A helical minibinder on a Bacteroides DUF5043 domain-containing protein

The binder covers a face of beta strands, bordered by loops, on a DUF5043 domain-containing protein from Bacteroides. Leucine, isoleucine, methionine and tryptophan give this surface its nonpolar patches, and two aspartates, an arginine and a tyrosine form a polar cluster among them. All structures and binding effects described here are computed predictions rather than measurements.

Target sequence: MLFCAFYLSAQTYYYTTNKTFTESGYTYQCDVQPSDLVRLYNKENQLTYAKWLFKDTGKEPPMSYNINDVEEDTWTKRKCYSIINEAFSNAEKQRMKGRELGICLYIDSDTGKVIEVDFDFLSTEPFATIPVSVYRKIELELKKNIWFVPTAEGKKMNFLIRMWSQEIGATLTAD

Starting binder, 64 residues: GEREAEREIRRLVAELARLAEEGAPNEEVQAVAKQIVEIAQAYPALSKYLFDVRVLRRRYDRRR

Predicted complex (target, then binder):
Amino acid sequence: MLFCAFYLSAQTYYYTTNKTFTESGYTYQCDVQPSDLVRLYNKENQLTYAKWLFKDTGKEPPMSYNINDVEEDTWTKRKCYSIINEAFSNAEKQRMKGRELGICLYIDSDTGKVIEVDFDFLSTEPFATIPVSVYRKIELELKKNIWFVPTAEGKKMNFLIRMWSQEIGATLTAD
Amino acid sequence: GEREAEREIRRLVAELARLAEEGAPNEEVQAVAKQIVEIAQAYPALSKYLFDVRVLRRRYDRRR
């Protein structure tokens, strides 16, 4: 009985192996690790696996290097959450309850613009049932609507990162 | 139970951090990450530790 119900509700999982998604006007890549962690990103991205370096020397900072790389603000986190929450249907949000989507922004260290985006999730999570076009739309909305103000310390680096995880539909103020 | 699982997942996250800092072989890092993922799948309340795995994997990957 339970076994039969499972088969009747089956979903397509798109990100189970390393795969390139060639769409009309863009190409996406998913990299799947043995641990089932998926990294999903625009294949034109250059920063997904790039080293984080001081611009002037080309040297890597220490592993524990912490800086205030952008100025604090009151709006970017809220807007990021909104863009992502709005990307999914109510049915999709219901499937995703209790699970968190990973998002990473790559920020131009001089201009503060979001230049690249990638996503992380498990290949067995509901996020893996979402077509690549939804992630592409999120990428475009984040790049269009989110920017930061780099600090002097942030400007020393070749790029900056903002990384978080988000349960879809949860409000930031409910945290 | 969940209490024991949380102690174990915390230990594994600390081990993952150590392996990443040492630049351990990728297969060793992946084995520990897989154990964390398995616990988080069994105990949804512990899925918050998946964020730590993602952070540590990205730091490790960037050094390669």

The starting binder meets the target mainly through its second and third helices. From the second, Q30, K34, V37 and Q41 reach target Q33, P34, S35, L122 and T124. The third lies against the strands, presenting the nonpolar L50, F51 and V55 along with D61 and several arginines. Each variant below makes one swap in the parent sequence, meaning the best design up to that point, and is compared with it. Only a swap predicted to improve binding is carried forward.

The S47R swap, in the binder's third helix, is predicted to destabilize the complex. The serine only grazes target G98, in a loop, and the arginine variant cannot be placed reliably on the target. A long, positive side chain may be hard to accommodate near target R99, although the original contact is too slight to establish a cause.

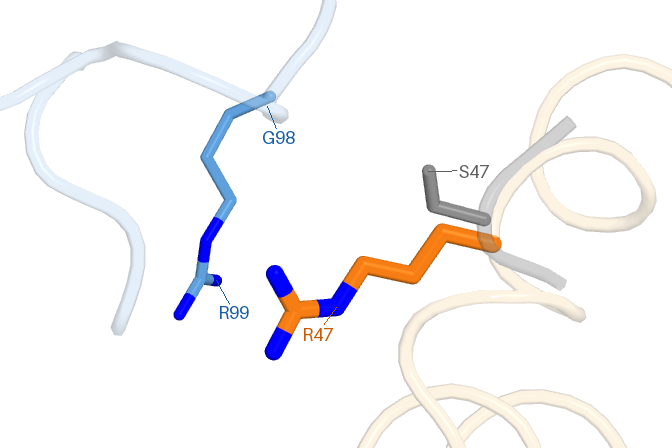
The S47R swap near target G98 and R99, with the old side chain in gray, the new one in orange and target residues in blue. Throughout, dashed lines are the polar contacts of just the one model drawn; the text goes by what most predictions agree on, which may be fewer bonds.

R63V, at the far end of the same helix, leaves predicted binding about the same. Arginine rests against target M63, and valine does too, which suggests that this contact needs only some hydrocarbon surface. Binder R54 also gains a hydrogen bond to the backbone of target E100, without net benefit. The parent sequence keeps R63.

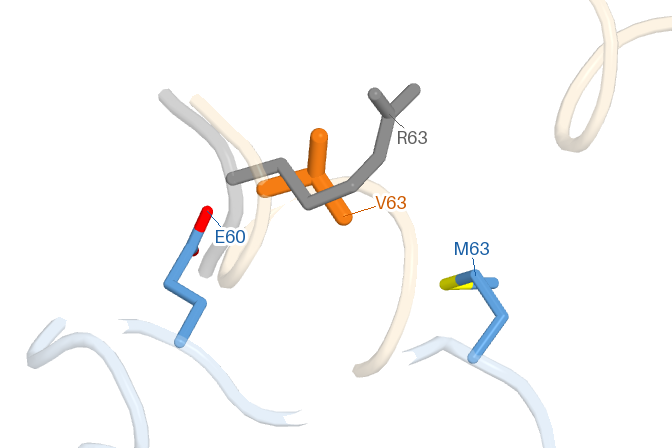
The binder's R63V swap beside target E60 and M63.

The F51I variant is predicted to bind more weakly. In the parent sequence, this third-helix phenylalanine lies against target W164; with isoleucine, the binding arrangement is uncertain. Both residues are hydrophobic, so the difference probably lies in shape, since a branched aliphatic group cannot reproduce the reach and flat face of a ring.

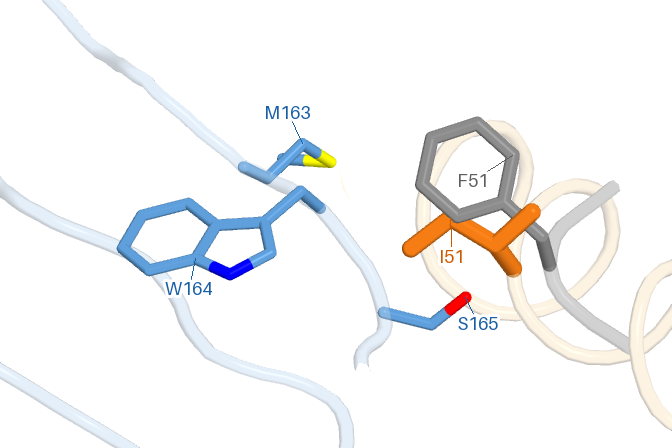
F51I, shown with target M163, W164 and S165.

One helical turn along, V55Y has essentially no effect on the predicted stability of the complex. Valine contacts target M163, and tyrosine keeps that partner without finding another. The position appears to have room for a larger side chain but no particular use for it, and valine stays.

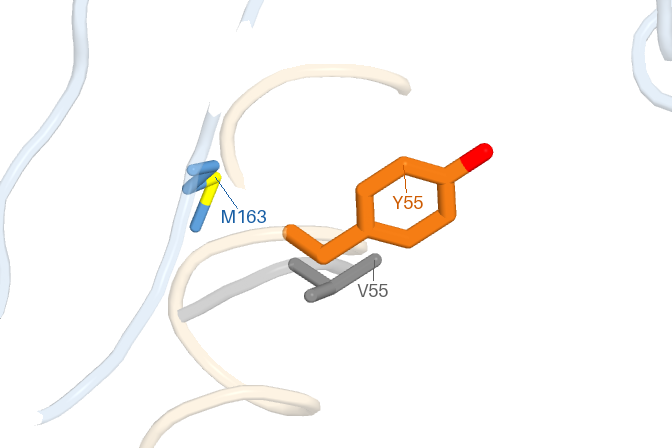
V55Y next to target M163.

With R54E, also in the third helix, the binder is predicted to bind more weakly. The arginine forms a salt bridge with target D120, donates a hydrogen bond to the backbone of target W164, and lies against target G102 and M163. No dependable model emerges for the variant. Glutamate would put a negative charge near the aspartate and cover less of the surface, and either change could contribute to the loss.

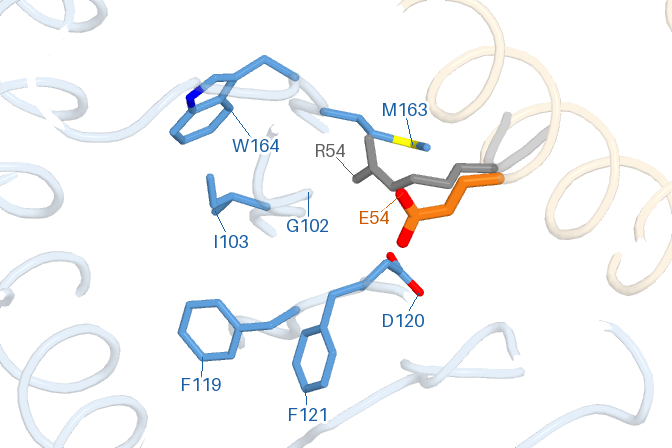
The R54E variant laid onto the parent's pose, among target residues including G102, D120, M163 and W164.

F51Y is predicted to leave binding much as it is. Tyrosine preserves the ring's contact with target W164, extends it to target S165 and adds a hydrogen bond to the backbone of target M163. Set beside the isoleucine result, this points to the aromatic ring as the useful feature. The new hydrogen bond may merely repay the cost of taking polar groups out of water. F51 is retained.

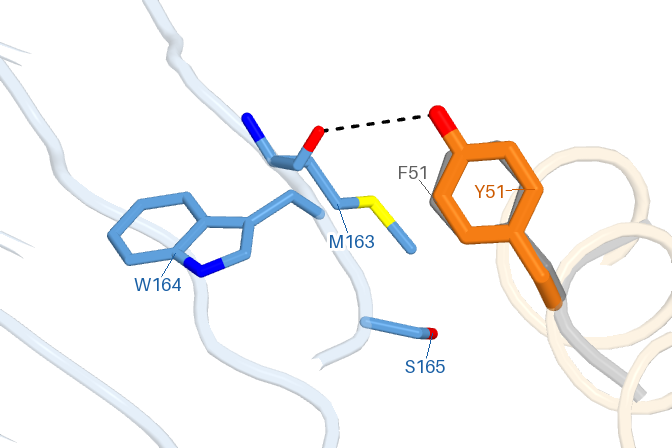
F51Y alongside target M163, W164 and S165.

In the binder's first helix, E21W is predicted to destabilize the complex. The glutamate sits at the margin of the interface, just brushing target M63. Tryptophan and methionine often pair well, yet this variant has no well-defined placement on the target. So faint a starting contact does not explain the loss.

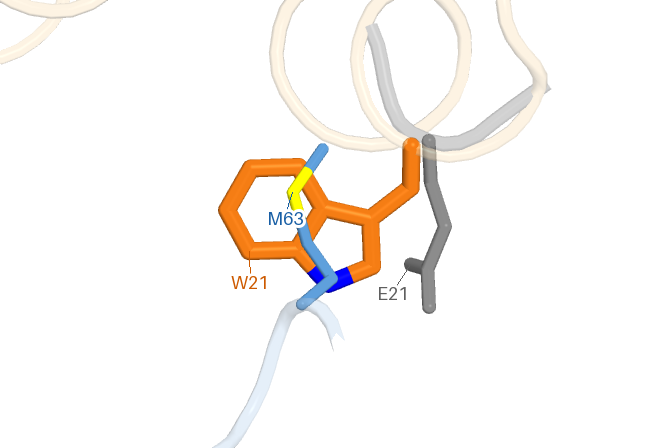
The E21W variant superimposed on the parent's pose, near target M63.

E21A, at the same position, makes no appreciable difference to predicted binding. Alanine skims target M63 much as glutamate does. The carboxylate therefore seems dispensable, and the tryptophan result more likely reflects the group that is added than the one removed. The parent sequence is unchanged.

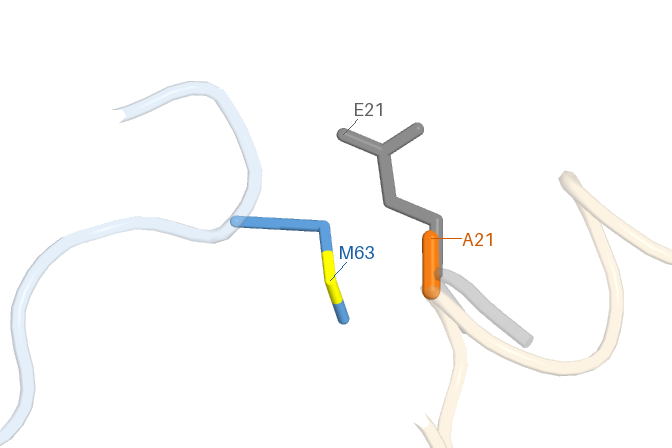
E21A beside target M63.

The Q41H variant, altered in the second helix, is predicted to bind about as well as the parent sequence. Glutamine touches target L122 and hydrogen-bonds to target T124. With histidine those contacts give way to hydrogen bonds from the backbone of binder H41 and A40 to target R99, while binder R62 loses its contact with target I161. The gains and losses may roughly cancel, and the swap is not kept.

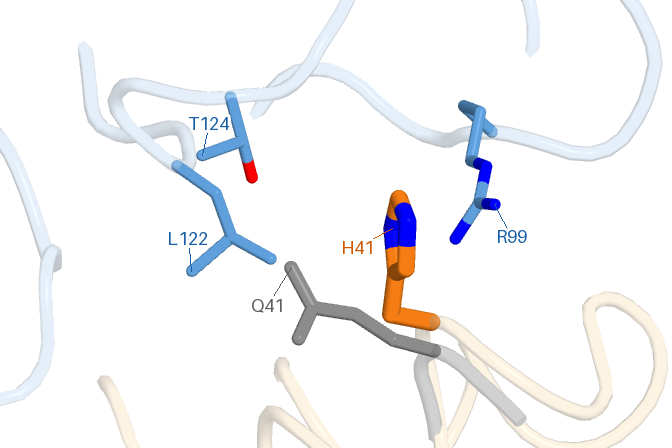
Q41H with target R99, L122 and T124.

Reversing a third-helix charge with D61R is predicted to destabilize the complex. The aspartate forms a salt bridge with target R39, and without it the binder's position is no longer predicted with confidence. A likely reason is that an attractive pair is replaced by two positive groups, on a stretch of the binder already rich in arginine.

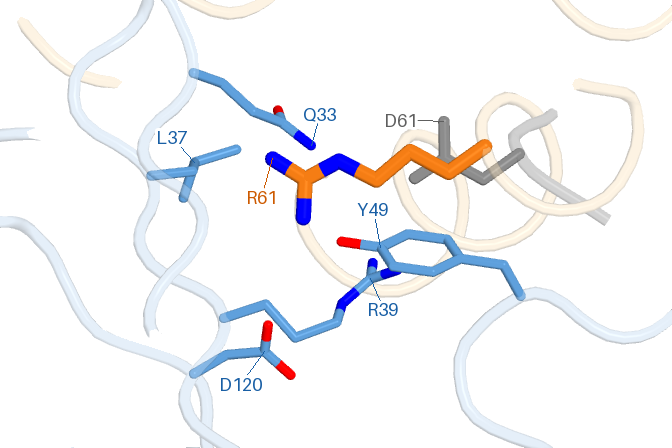
The D61R variant laid onto the parent's pose, with target Q33, L37, R39, Y49 and D120.

The first-helix variant E21K is predicted to bind more weakly. Glutamate has only its glancing contact with target M63, and the lysine variant yields no trustworthy arrangement to compare. Because alanine is tolerated here while tryptophan and lysine are not, added bulk or positive charge may be unwelcome, but the contacts do not show why.

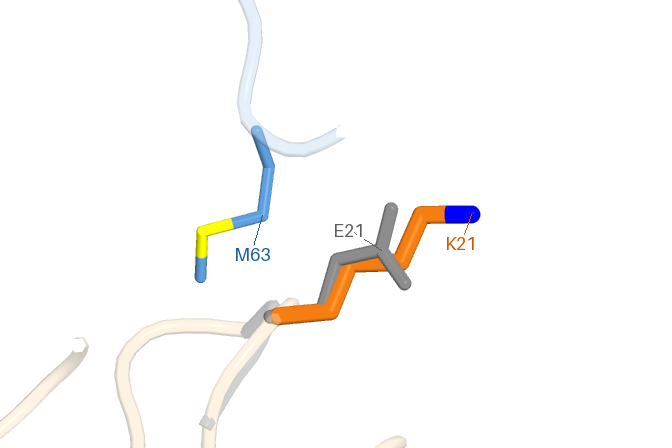
The E21K variant overlaid on the parent's pose, next to target M63.

R58K, in the middle of the third helix, is predicted to destabilize the complex. The arginine makes salt bridges with target D118 and D120, hydrogen-bonds to target Y106, and fits against target C104, M163 and the like-charged R39. Lysine preserves the charge, yet leaves the binding geometry unresolved. Its single amino group probably cannot span the partners reached by arginine's broad, planar guanidinium, which donates hydrogen bonds in several directions. The starting design remains the parent sequence.

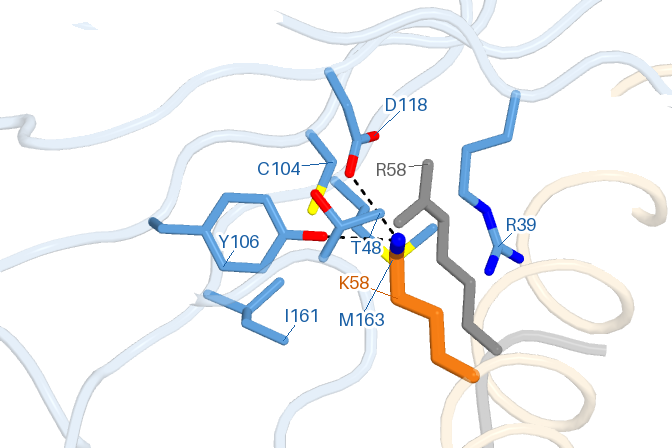
R58K among target residues including R39, C104, Y106, D118 and M163.

The R64Q variant, changed in the loop at the binder's C terminus, is predicted to bind more tightly. The arginine makes marginal contact with target K51, whereas glutamine has no persistent partner. Nearby, binder R62 gains a hydrogen bond to the backbone of target A50 and gives up its contact with target I161. Removing a positive charge near a lysine may relieve repulsion and let the end of the helix settle. R64Q becomes part of the parent sequence.

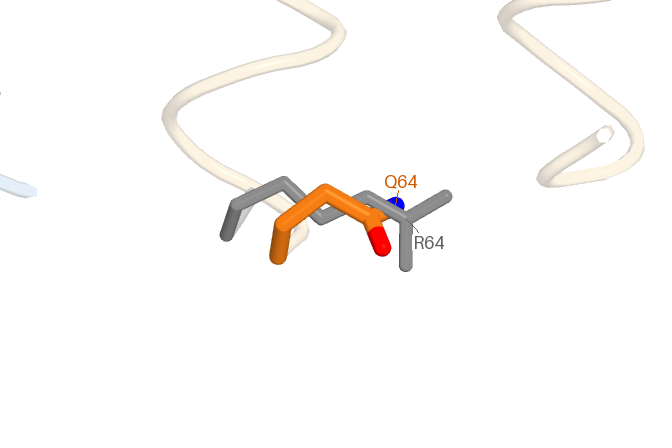
R64Q, with no target residue close enough to be drawn.

On that background, the third-helix swap R57V is predicted to stabilize the complex by a large margin. Arginine lies against target Q33, while valine only just reaches target Q33 and R39. Elsewhere, binder R62 regains target I161, binder R63 forms a hydrogen bond to the backbone of target P61, and binder D61 loses a contact with target Y49. Valine's own contacts hardly account for so large a gain. More plausibly, removing a long, positive side chain near target R39 lets its neighbors seat better. The parent sequence now carries both R57V and R64Q.

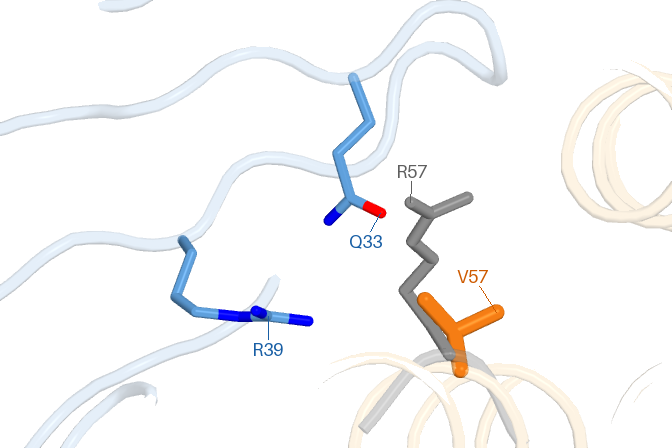
R57V near target Q33 and R39.

Adding R54F gives a variant that is predicted to bind more tightly. The arginine's salt bridge with target D120 and its hydrogen bond to the backbone of target W164 disappear, and the phenyl ring nestles against target L37, G102, D120 and F121. Binder V53 and V57 now close onto target L37 and binder Q30 onto target Q33, although binder K34 loses a salt bridge with target D36.

Glycine has no side chain, so target G102 may leave a shallow space that a ring fills well. This would fit the glutamate result too, since glutamate gives up the salt bridge without supplying nonpolar surface in return, though that swap belongs to an earlier parent sequence. R54F is carried forward.

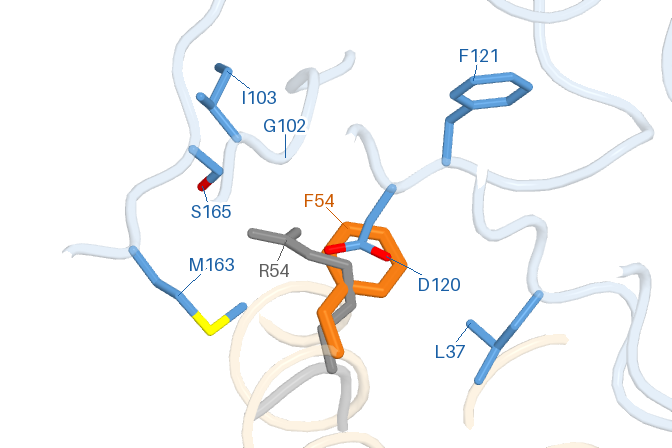
R54F among target residues including L37, G102, D120 and F121.

Back in the second helix, Q41V leaves predicted binding essentially unchanged. Glutamine's hydrogen bond to target T124 is lost, and valine makes only light contact with target L122 and T124. As with histidine, the result suggests that this hydrogen bond contributes little overall. The parent sequence keeps Q41.

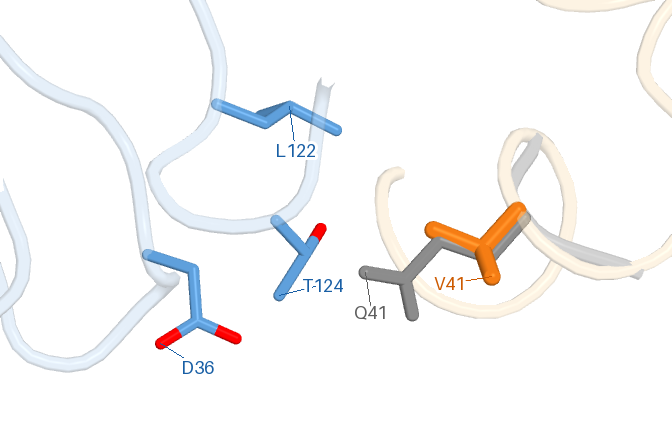
Q41V with target D36, L122 and T124.

The best design of the series combines R54F, R57V and R64Q. Its interface is modelled with confidence, and it is predicted to bind far more tightly than the starting binder.

Final binder sequence: GEREAEREIRRLVAELARLAEEGAPNEEVQAVAKQIVEIAQAYPALSKYLFDVFVLVRRYDRRQ

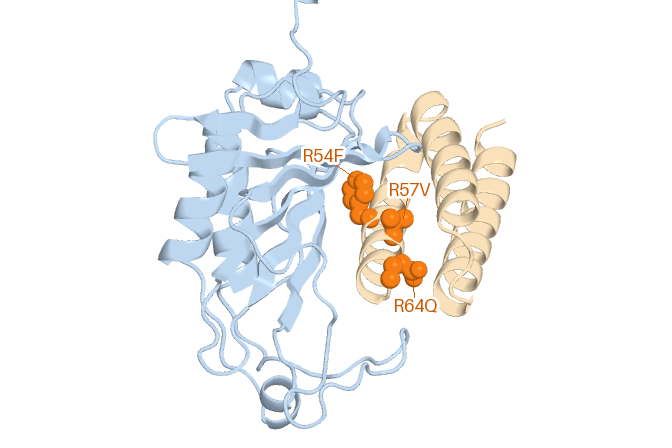
The whole final complex, with the target in pale blue, the binder in pale orange and the side chains changed by R54F, R57V and R64Q as orange spheres.

Against this target, the predictions favor a third helix that combines precise polar pairing with nonpolar cover. Binder position 58 calls for arginine to engage target D118, D120 and Y106, and aspartate at 61 complements target R39. An aromatic ring at 51, either phenylalanine or tyrosine, suits target W164. Phenylalanine is preferred at 54, over target G102, with the compact valines at 53 and 57 joining it against target L37. Binder Q30, K34, V37, L50, R59 and R62 also line the modelled interface, but no swap tests them. Positions 41, 55 and 63 accept the alternatives tried without predicted gain.

The predictions disfavor lysine at 58, isoleucine at 51, glutamate at 54, and tryptophan or lysine at 21. They also disfavor arginine at 47, 57, 61 and 64, each of which lies near a basic residue of the target. Positive charge appears most useful where it meets the target's paired aspartates with the right geometry, while at binder positions 57 and 64 a smaller, neutral side chain is predicted to serve better, even with little contact of its own.